Q: A glutamate on a target helix lies beneath a cluster of binder arginines. It belongs to a Lampropedia protein containing a class 1 helix-hairpin-helix DNA-binding motif, and the binder is a 65-residue minibinder.

The target sequence is: MLKKLSALLLLWASMTAALAVDANQASAQELTQIKGIGEATAERIIEEREKAAFADWEDFIERVKGVGEKKAKSLSDAGLTVGGQSLEGPATGN

The starting binder is: QSFREALKNPKVRRRVVLGFRRAERKELTPAVARAFPGLSPKEQARITQRLVNARVRGFKAFLAQ

In silico complex, binder last:
């Protein structure tokens, strides 16, 4: 039943999007719900995005002190997105 | 050609792009301050960030060739 599987994937993707916490849009309270983001990091995220929205994960890692590559993966696995994208993204083909 | 093979690894490509981003910010921050000395540090940072983002977009396009 390929059509049922496709519908389930679309529904799951919609539910995932509704639960996603995006660095460019989330409130401080929503950010602190991500494991690994405390109050200080949430305030830093909001302060930095006021200068300019985070363009990508590399921008996020550069500007948010205390978040390196390993921490970024942990945050992404916990539901954080940057510009609607997880750190690994869909299987990019690159 | 082996460096292009390494760039297929998303973790390697991310490190390369992050390094490029950091290098560009280091170069552009004082340049923007000299070009726009009458702007506040916050306004200068906004210009710098936009310039860094534009440079990174070009760099990523170059890597994709």
């Amino acid at each position: 039943m390929l059509k049922k599987l496709s519908a389930l994937l679309l529904l799951w993707a919609s539910m995932t999007a509704a639960l996603a916490v995006d660095a460019n849009q989330a409130s401080a309270q929503e950010l602190t719900q991500i494991k690994g983001i405390g109050e200080a990091t949430a305030e830093r995220i909001i302060e930095e995005r006021e200068k300019a929205a985070f363009a990508d994960w590399e921008d996020f890692i550069e500007r948010v002190k205390g978040v390196g590559e390993k921490k970024a993966k942990s945050l992404s696995d916990a539901g954080l997105t940057v510009g609607g994208q997880s750190l690994e993204g869909p299987a990019t083909g690159n | 050609q082996s460096f292009r093979e390494a760039l297929k690894n998303p973790k390697v490509r991310r490190r390369v792009v992050l390094g490029f981003r950091r290098a560009e910010r280091k170069e552009l921050t004082p340049a923007v301050a000299r070009a726009f000395p009458g702007l506040s540090p916050k306004e200068q940072a906004r210009i710098t960030q936009r310039l860094v983002n534009a440079r990174v977009r070009g760099f990523k396009a170059f890597l994709a060739q």

How do they meet?

A: That glutamate is target E62, part of an acidic patch with D56, E58 and D59. The binder's second helix presents R14, V17, L18, R21, R22 and R25, and its third adds R46, Q49 and K60. All structures and binding outcomes here come from assessing computer-generated interfaces, not from measurement. Each mutant carries replacements in the binder and is compared with the template, the best design so far.

Q: Would K11->V/K42->L/T48->V/A61->Q be preferred over the starting template?

A: No, the template is predicted to bind far better. K11 grazes target E69 and E88, K42 grazes target E50, and T48 and A61 make no lasting contact. The mutant has no reliable placement, and no single replacement can be blamed.

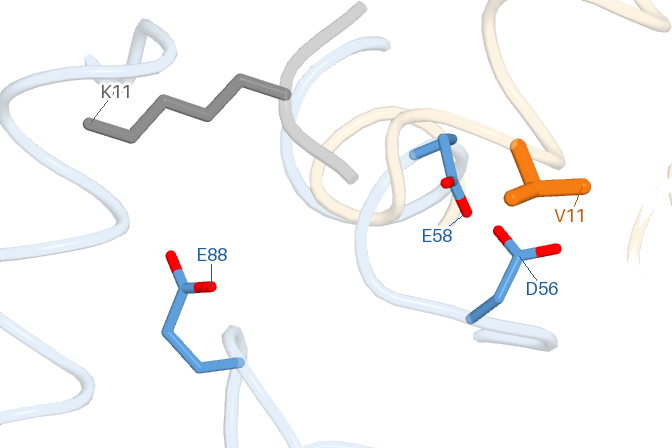
K11->V overlaid on the template pose, with the old side chain gray, the new one orange, and target D56, E58 and E88 blue. Only one of the repeated predictions is pictured each time, with dashes for its possible hydrogen bonds; the text goes by what most predictions agree on, which may be fewer bonds.

Q: Take K42->L alone: does binding drop?

A: No, predicted binding climbs, and this becomes the template. On the third helix, a lysine brushing target E50 gives way to a leucine resting against target K51. Leucine may suit the hydrocarbon part of K51 while removing repulsion between the lysines.

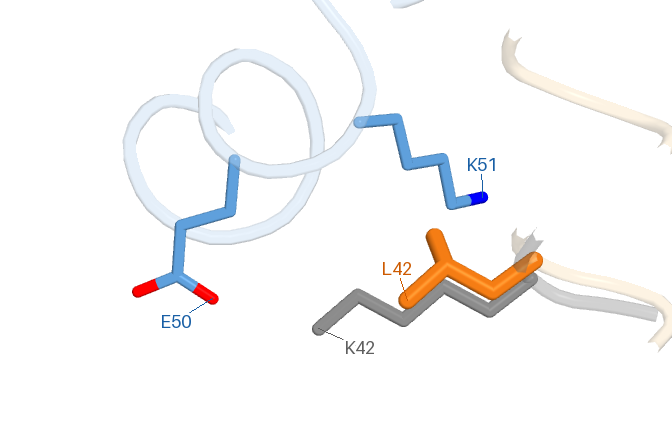
K42->L beside target E50 and K51.

Q: What is the expected outcome of R14->H/R21->E/R22->L/R46->A?

A: Probably much weaker binding. In the template, R14 forms a salt bridge with target E69, R21 pairs with target D56 and D59, R22 lies against target E62, and R46 hydrogen-bonds to the target backbone at E50 and K51. The mutant docks uncertainly, plausibly because it sheds so much positive charge and points a glutamate at acids.

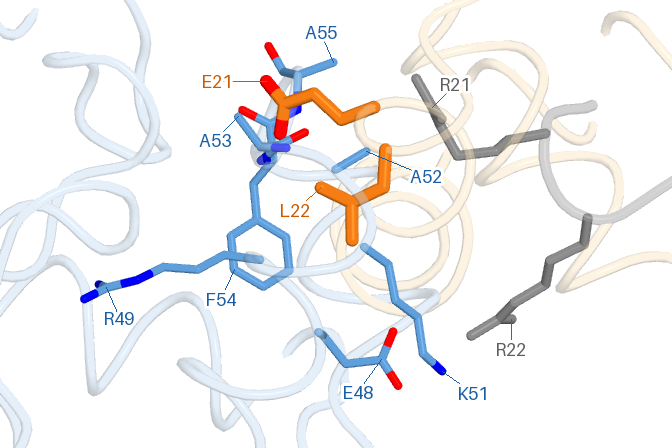
R21->E/R22->L on the template pose, with target K51, A52 and A55.

Q: Would R14->K/L18->N/R21->E/R46->F engage the target better than the template?

A: No, modelled binding is far worse, with no settled pose. Lysine keeps the charge at 14, but the charge facing target D56 and D59 is again reversed. L18, which nestles against target I61 and E62, turns polar, and phenylalanine cannot supply the hydrogen bonds of R46. Any of these could contribute.

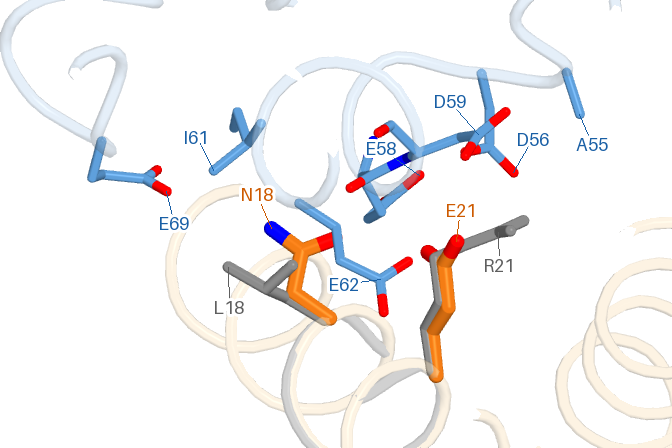
L18->N/R21->E on the template pose, with target D56, D59, I61 and E62.

Q: Judge R25->W: does binding drop?

A: Yes, it is predicted to drop sharply. R25 forms salt bridges with target D59 and E62, despite lying near the like-charged target R63. With tryptophan there is no dependable pose, suggesting that lost charge pairing or added bulk outweighs any relief from repulsion.

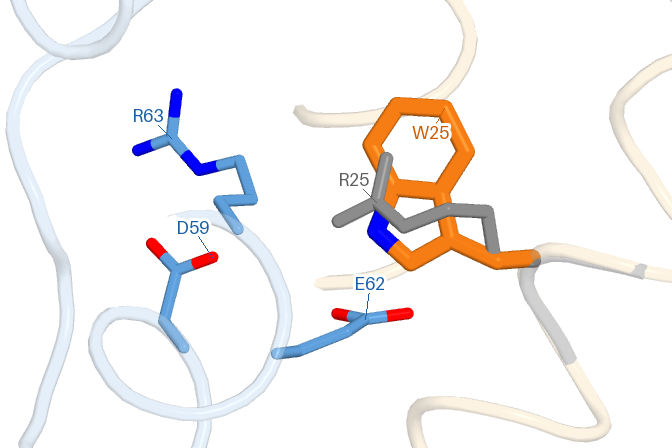
R25->W on the template pose, with target D59, E62 and R63.

Q: What should we expect from V17->A/V56->L?

A: Probably greatly diminished binding. V17 sits against target E58, while V56, on the third helix, only skims target D56. Alanine may leave a gap, or leucine may crowd the aspartate, but the replacements come together and the mutant's placement is uncertain.

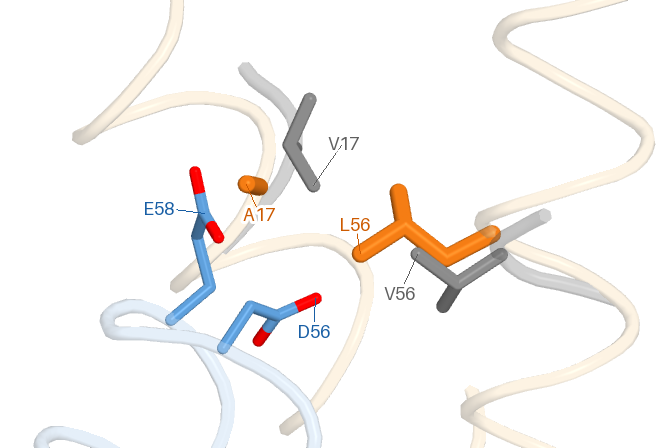
V17->A/V56->L on the template pose, with target D56 and E58.

Q: Would R15->H/L18->I/Q49->Y/V56->H be preferred over the template?

A: No, the predictions strongly favor the template. R15 and V56 are marginal contacts, but L18 meets target I61 and E62, and Q49 hydrogen-bonds to target D59 while lying against A52 and R63. Reshaping those closer contacts may be why no convincing complex emerges.

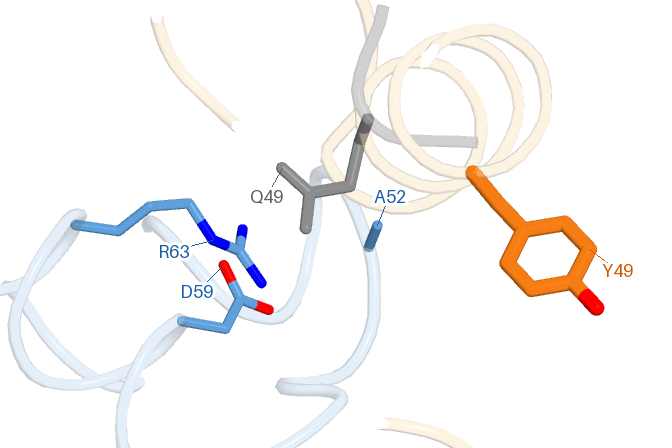
Q49->Y on the template pose, with target A52, D59 and R63.

Q: Does binding fall with R22->D?

A: Yes, computed binding falls steeply, and the pose becomes unclear. R22 lays its long side chain against target E62. Aspartate is shorter and presumably repels that glutamate.

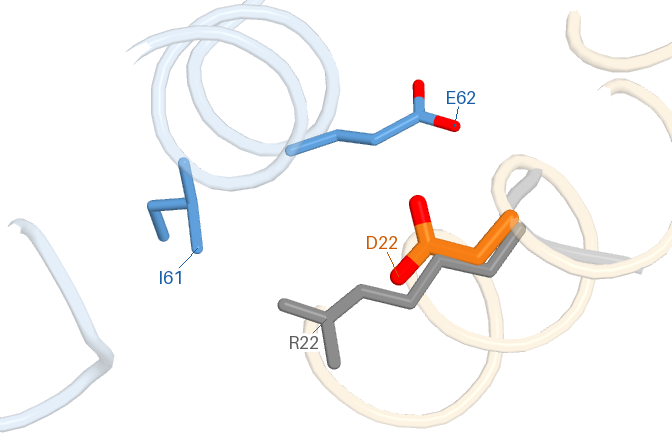
R22->D on the template pose, with target I61 and E62.

Q: What is the expected outcome of Q49->R?

A: Probably much poorer binding, with no trustworthy pose. Neutral glutamine can hydrogen-bond to target D59 while touching target R63. Arginine may be too long there, or be repelled by R63, so extra positive charge need not help even beside an acid.

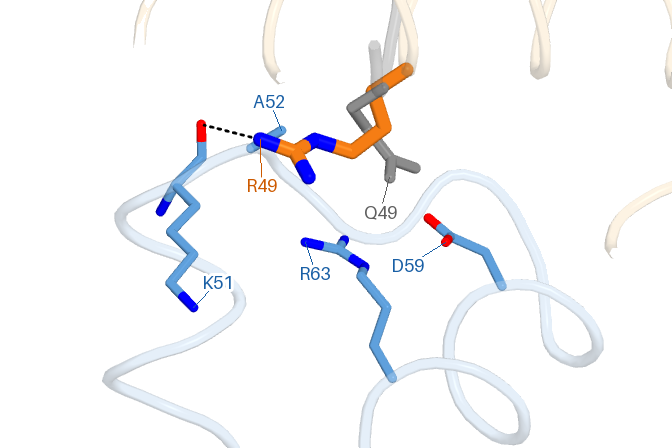
Q49->R among target K51, A52, D59 and R63.

Q: Would L18->I/R21->Q/R46->K/Q49->Y beat the template?

A: No, it is predicted to bind far less well and finds no clear position. Glutamine cannot reproduce the salt bridges from R21 to target D56 and D59. L18->I and Q49->Y also recur from an earlier losing mutant, though neither is seen alone.

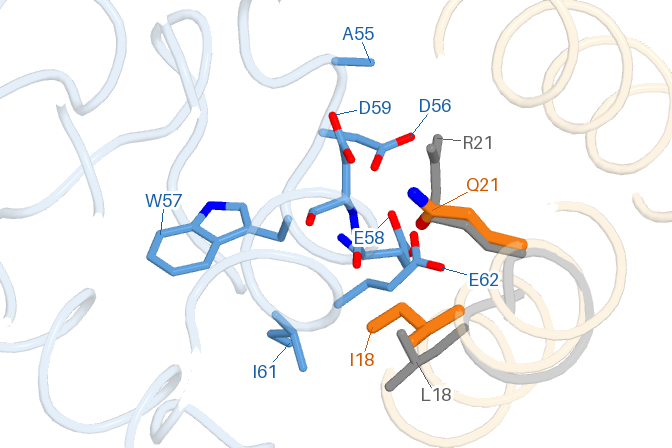
L18->I/R21->Q on the template pose, with target D56, D59, I61 and E62.

Q: Judge R22->A: does binding drop?

A: Yes, the predicted drop is large. Alanine hardly reaches target E62, where the arginine rests, and binder L18 loses its contact with E62 too. Since a neutral replacement also suffers, R22 seems to offer useful reach or positive charge, and may steady its neighbor.

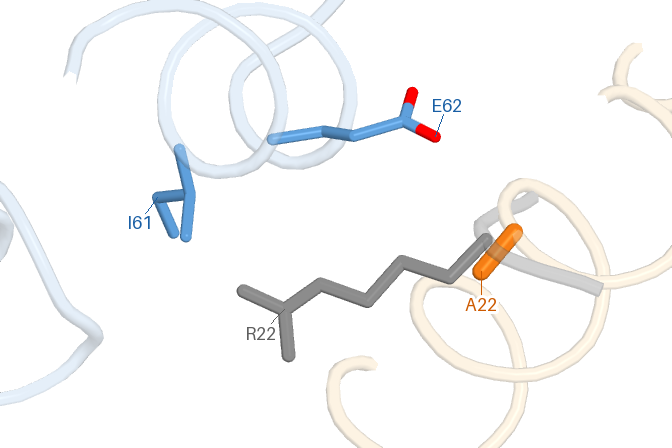
R22->A beside target I61 and E62.

Q: What is expected of E24->S/G58->P?

A: Probably improved binding, and both replacements enter the template. Neither position, on the second and third helices respectively, holds a contact with the target before or after. Elsewhere, R21 trades its salt bridge with target D56 for one with E62, and R25 loses its bridge to target D59. These shifts do not clearly explain the gain.

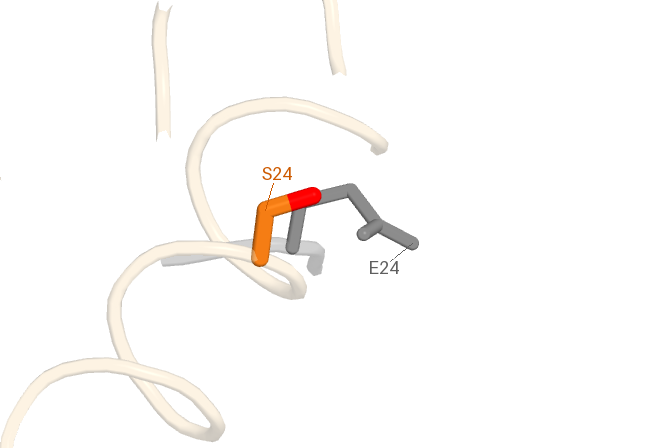
E24->S, with no target residue near enough to draw.

Q: Would V52->I be preferred over this template?

A: No, the template is predicted to bind far better. V52, on the third helix, has no persistent contact with the target, so the contacts do not explain why a slightly larger side chain leaves the docking unresolved.

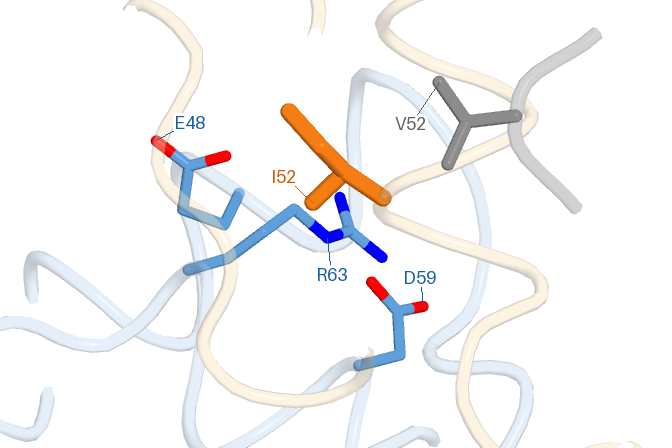
V52->I on the template pose, with target E48, D59 and R63.

Q: Does binding drop with R21->Y/R25->L/R46->L/K60->H?

A: Yes, modelled binding drops heavily, leaving no reliable pose. The template pairs R21 with target D59 and E62, R25 with target E62, and K60 with target D56 and E58, while R46 hydrogen-bonds to the backbone of target E50. Largely uncharged replacements probably dismantle that network.

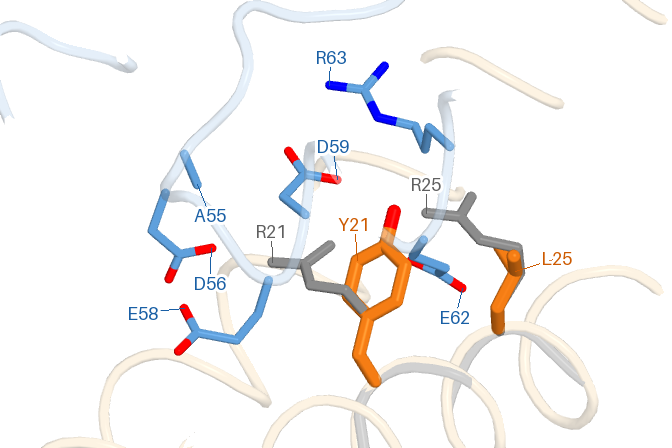
R21->Y/R25->L on the template pose, with target D56, D59, E62 and R63.

Q: What is the expected outcome of F36->M/L42->N/V52->I/A61->Q?

A: Probably stronger binding, and the whole set is carried forward. Position 36 is in a loop and the rest are on the third helix. None of the new side chains steadily touches the target, and the by now faint contact of L42 with target K51 disappears. R21 swaps its bridge to target E62 back to D56 and also leans on E58. No one replacement earns the credit, but V52->I, harmful alone, is evidently tolerated in this company.

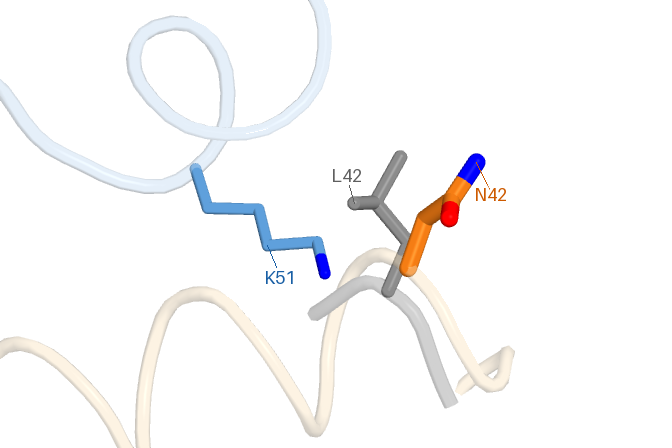
L42->N near target K51.

Q: Would R25->G/K60->N be preferred for engaging the target?

A: No, predicted binding is far worse, with no definite placement. Neither new residue can keep the salt bridges, from R25 to target E62 and from K60 to target D56 and E58. Glycine may also loosen the second helix.

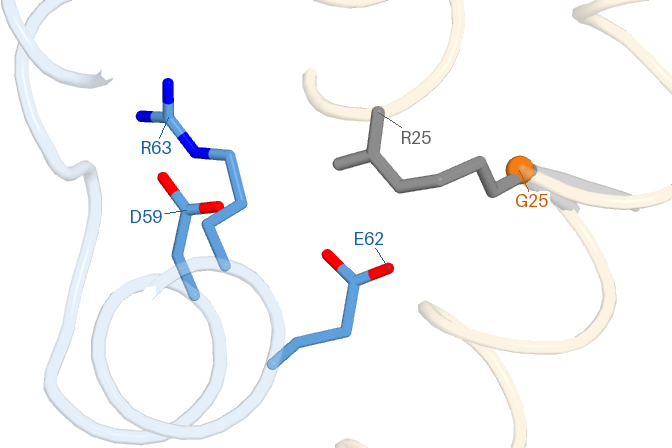
R25->G on the template pose, with target D59, E62 and R63.

Q: Judge L18->K: does binding drop?

A: Yes, it is expected to drop greatly, and no firm pose appears. L18 lies against target E62 and I61, a hydrophobic spot among the acids. Burying a charge against that isoleucine is probably costly.

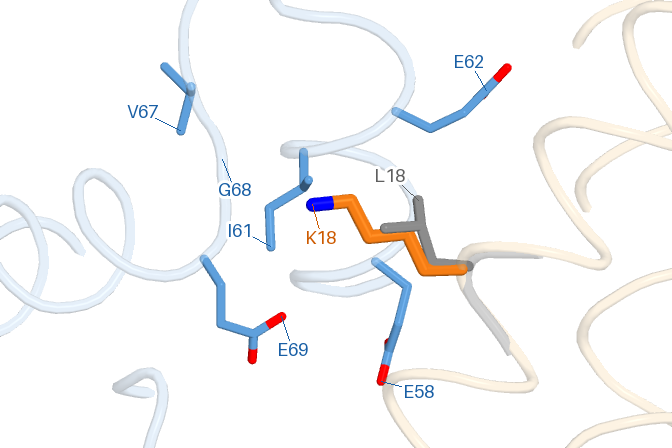
L18->K on the template pose, with target E58, I61 and E62.

Q: Which design comes out best overall?

A: The one carrying E24->S/F36->M/K42->N/V52->I/G58->P/A61->Q relative to the start. It is predicted to bind far better than the starting binder, with a confidently modelled interface.

Its sequence is: QSFREALKNPKVRRRVVLGFRRASRKELTPAVARAMPGLSPNEQARITQRLINARVRPFKQFLAQ

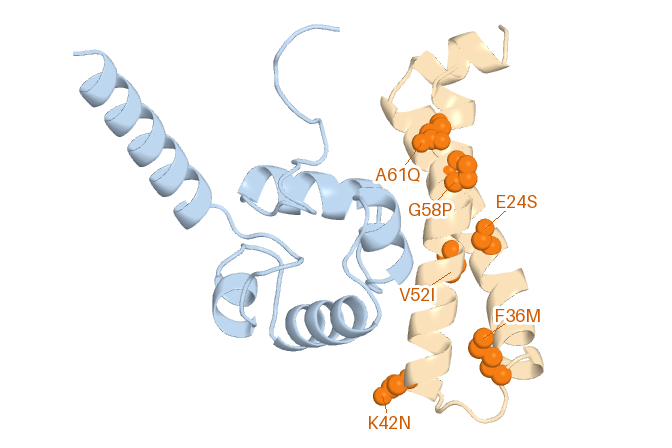
The whole final complex, with the target pale blue, the binder pale orange, and side chains that differ from the start as orange spheres.

Q: What does this target want from a binder?

A: The predictions favor long, positive side chains facing its acids: R14 at target E69, R21 at D56 and D59, R22 and R25 at E62, and K60 at D56 and E58. Single replacements support R22 and R25, while the case for the others rests on contacts and combined replacements. Among those charges, the predictions favor hydrophobic L18 against target I61 and neutral, hydrogen-bonding Q49 beside target D59 and R63. V17 against target E58, and A45 and R46 against target K51, complete the interface.

They disfavor acids facing the acidic patch, trading the central arginines for small or aromatic residues, and adding positive charge at 18 or 49. The predicted gains come from the rim or from positions off the interface, where a replacement's effect can depend on what accompanies it, and they all leave the central side chains in place.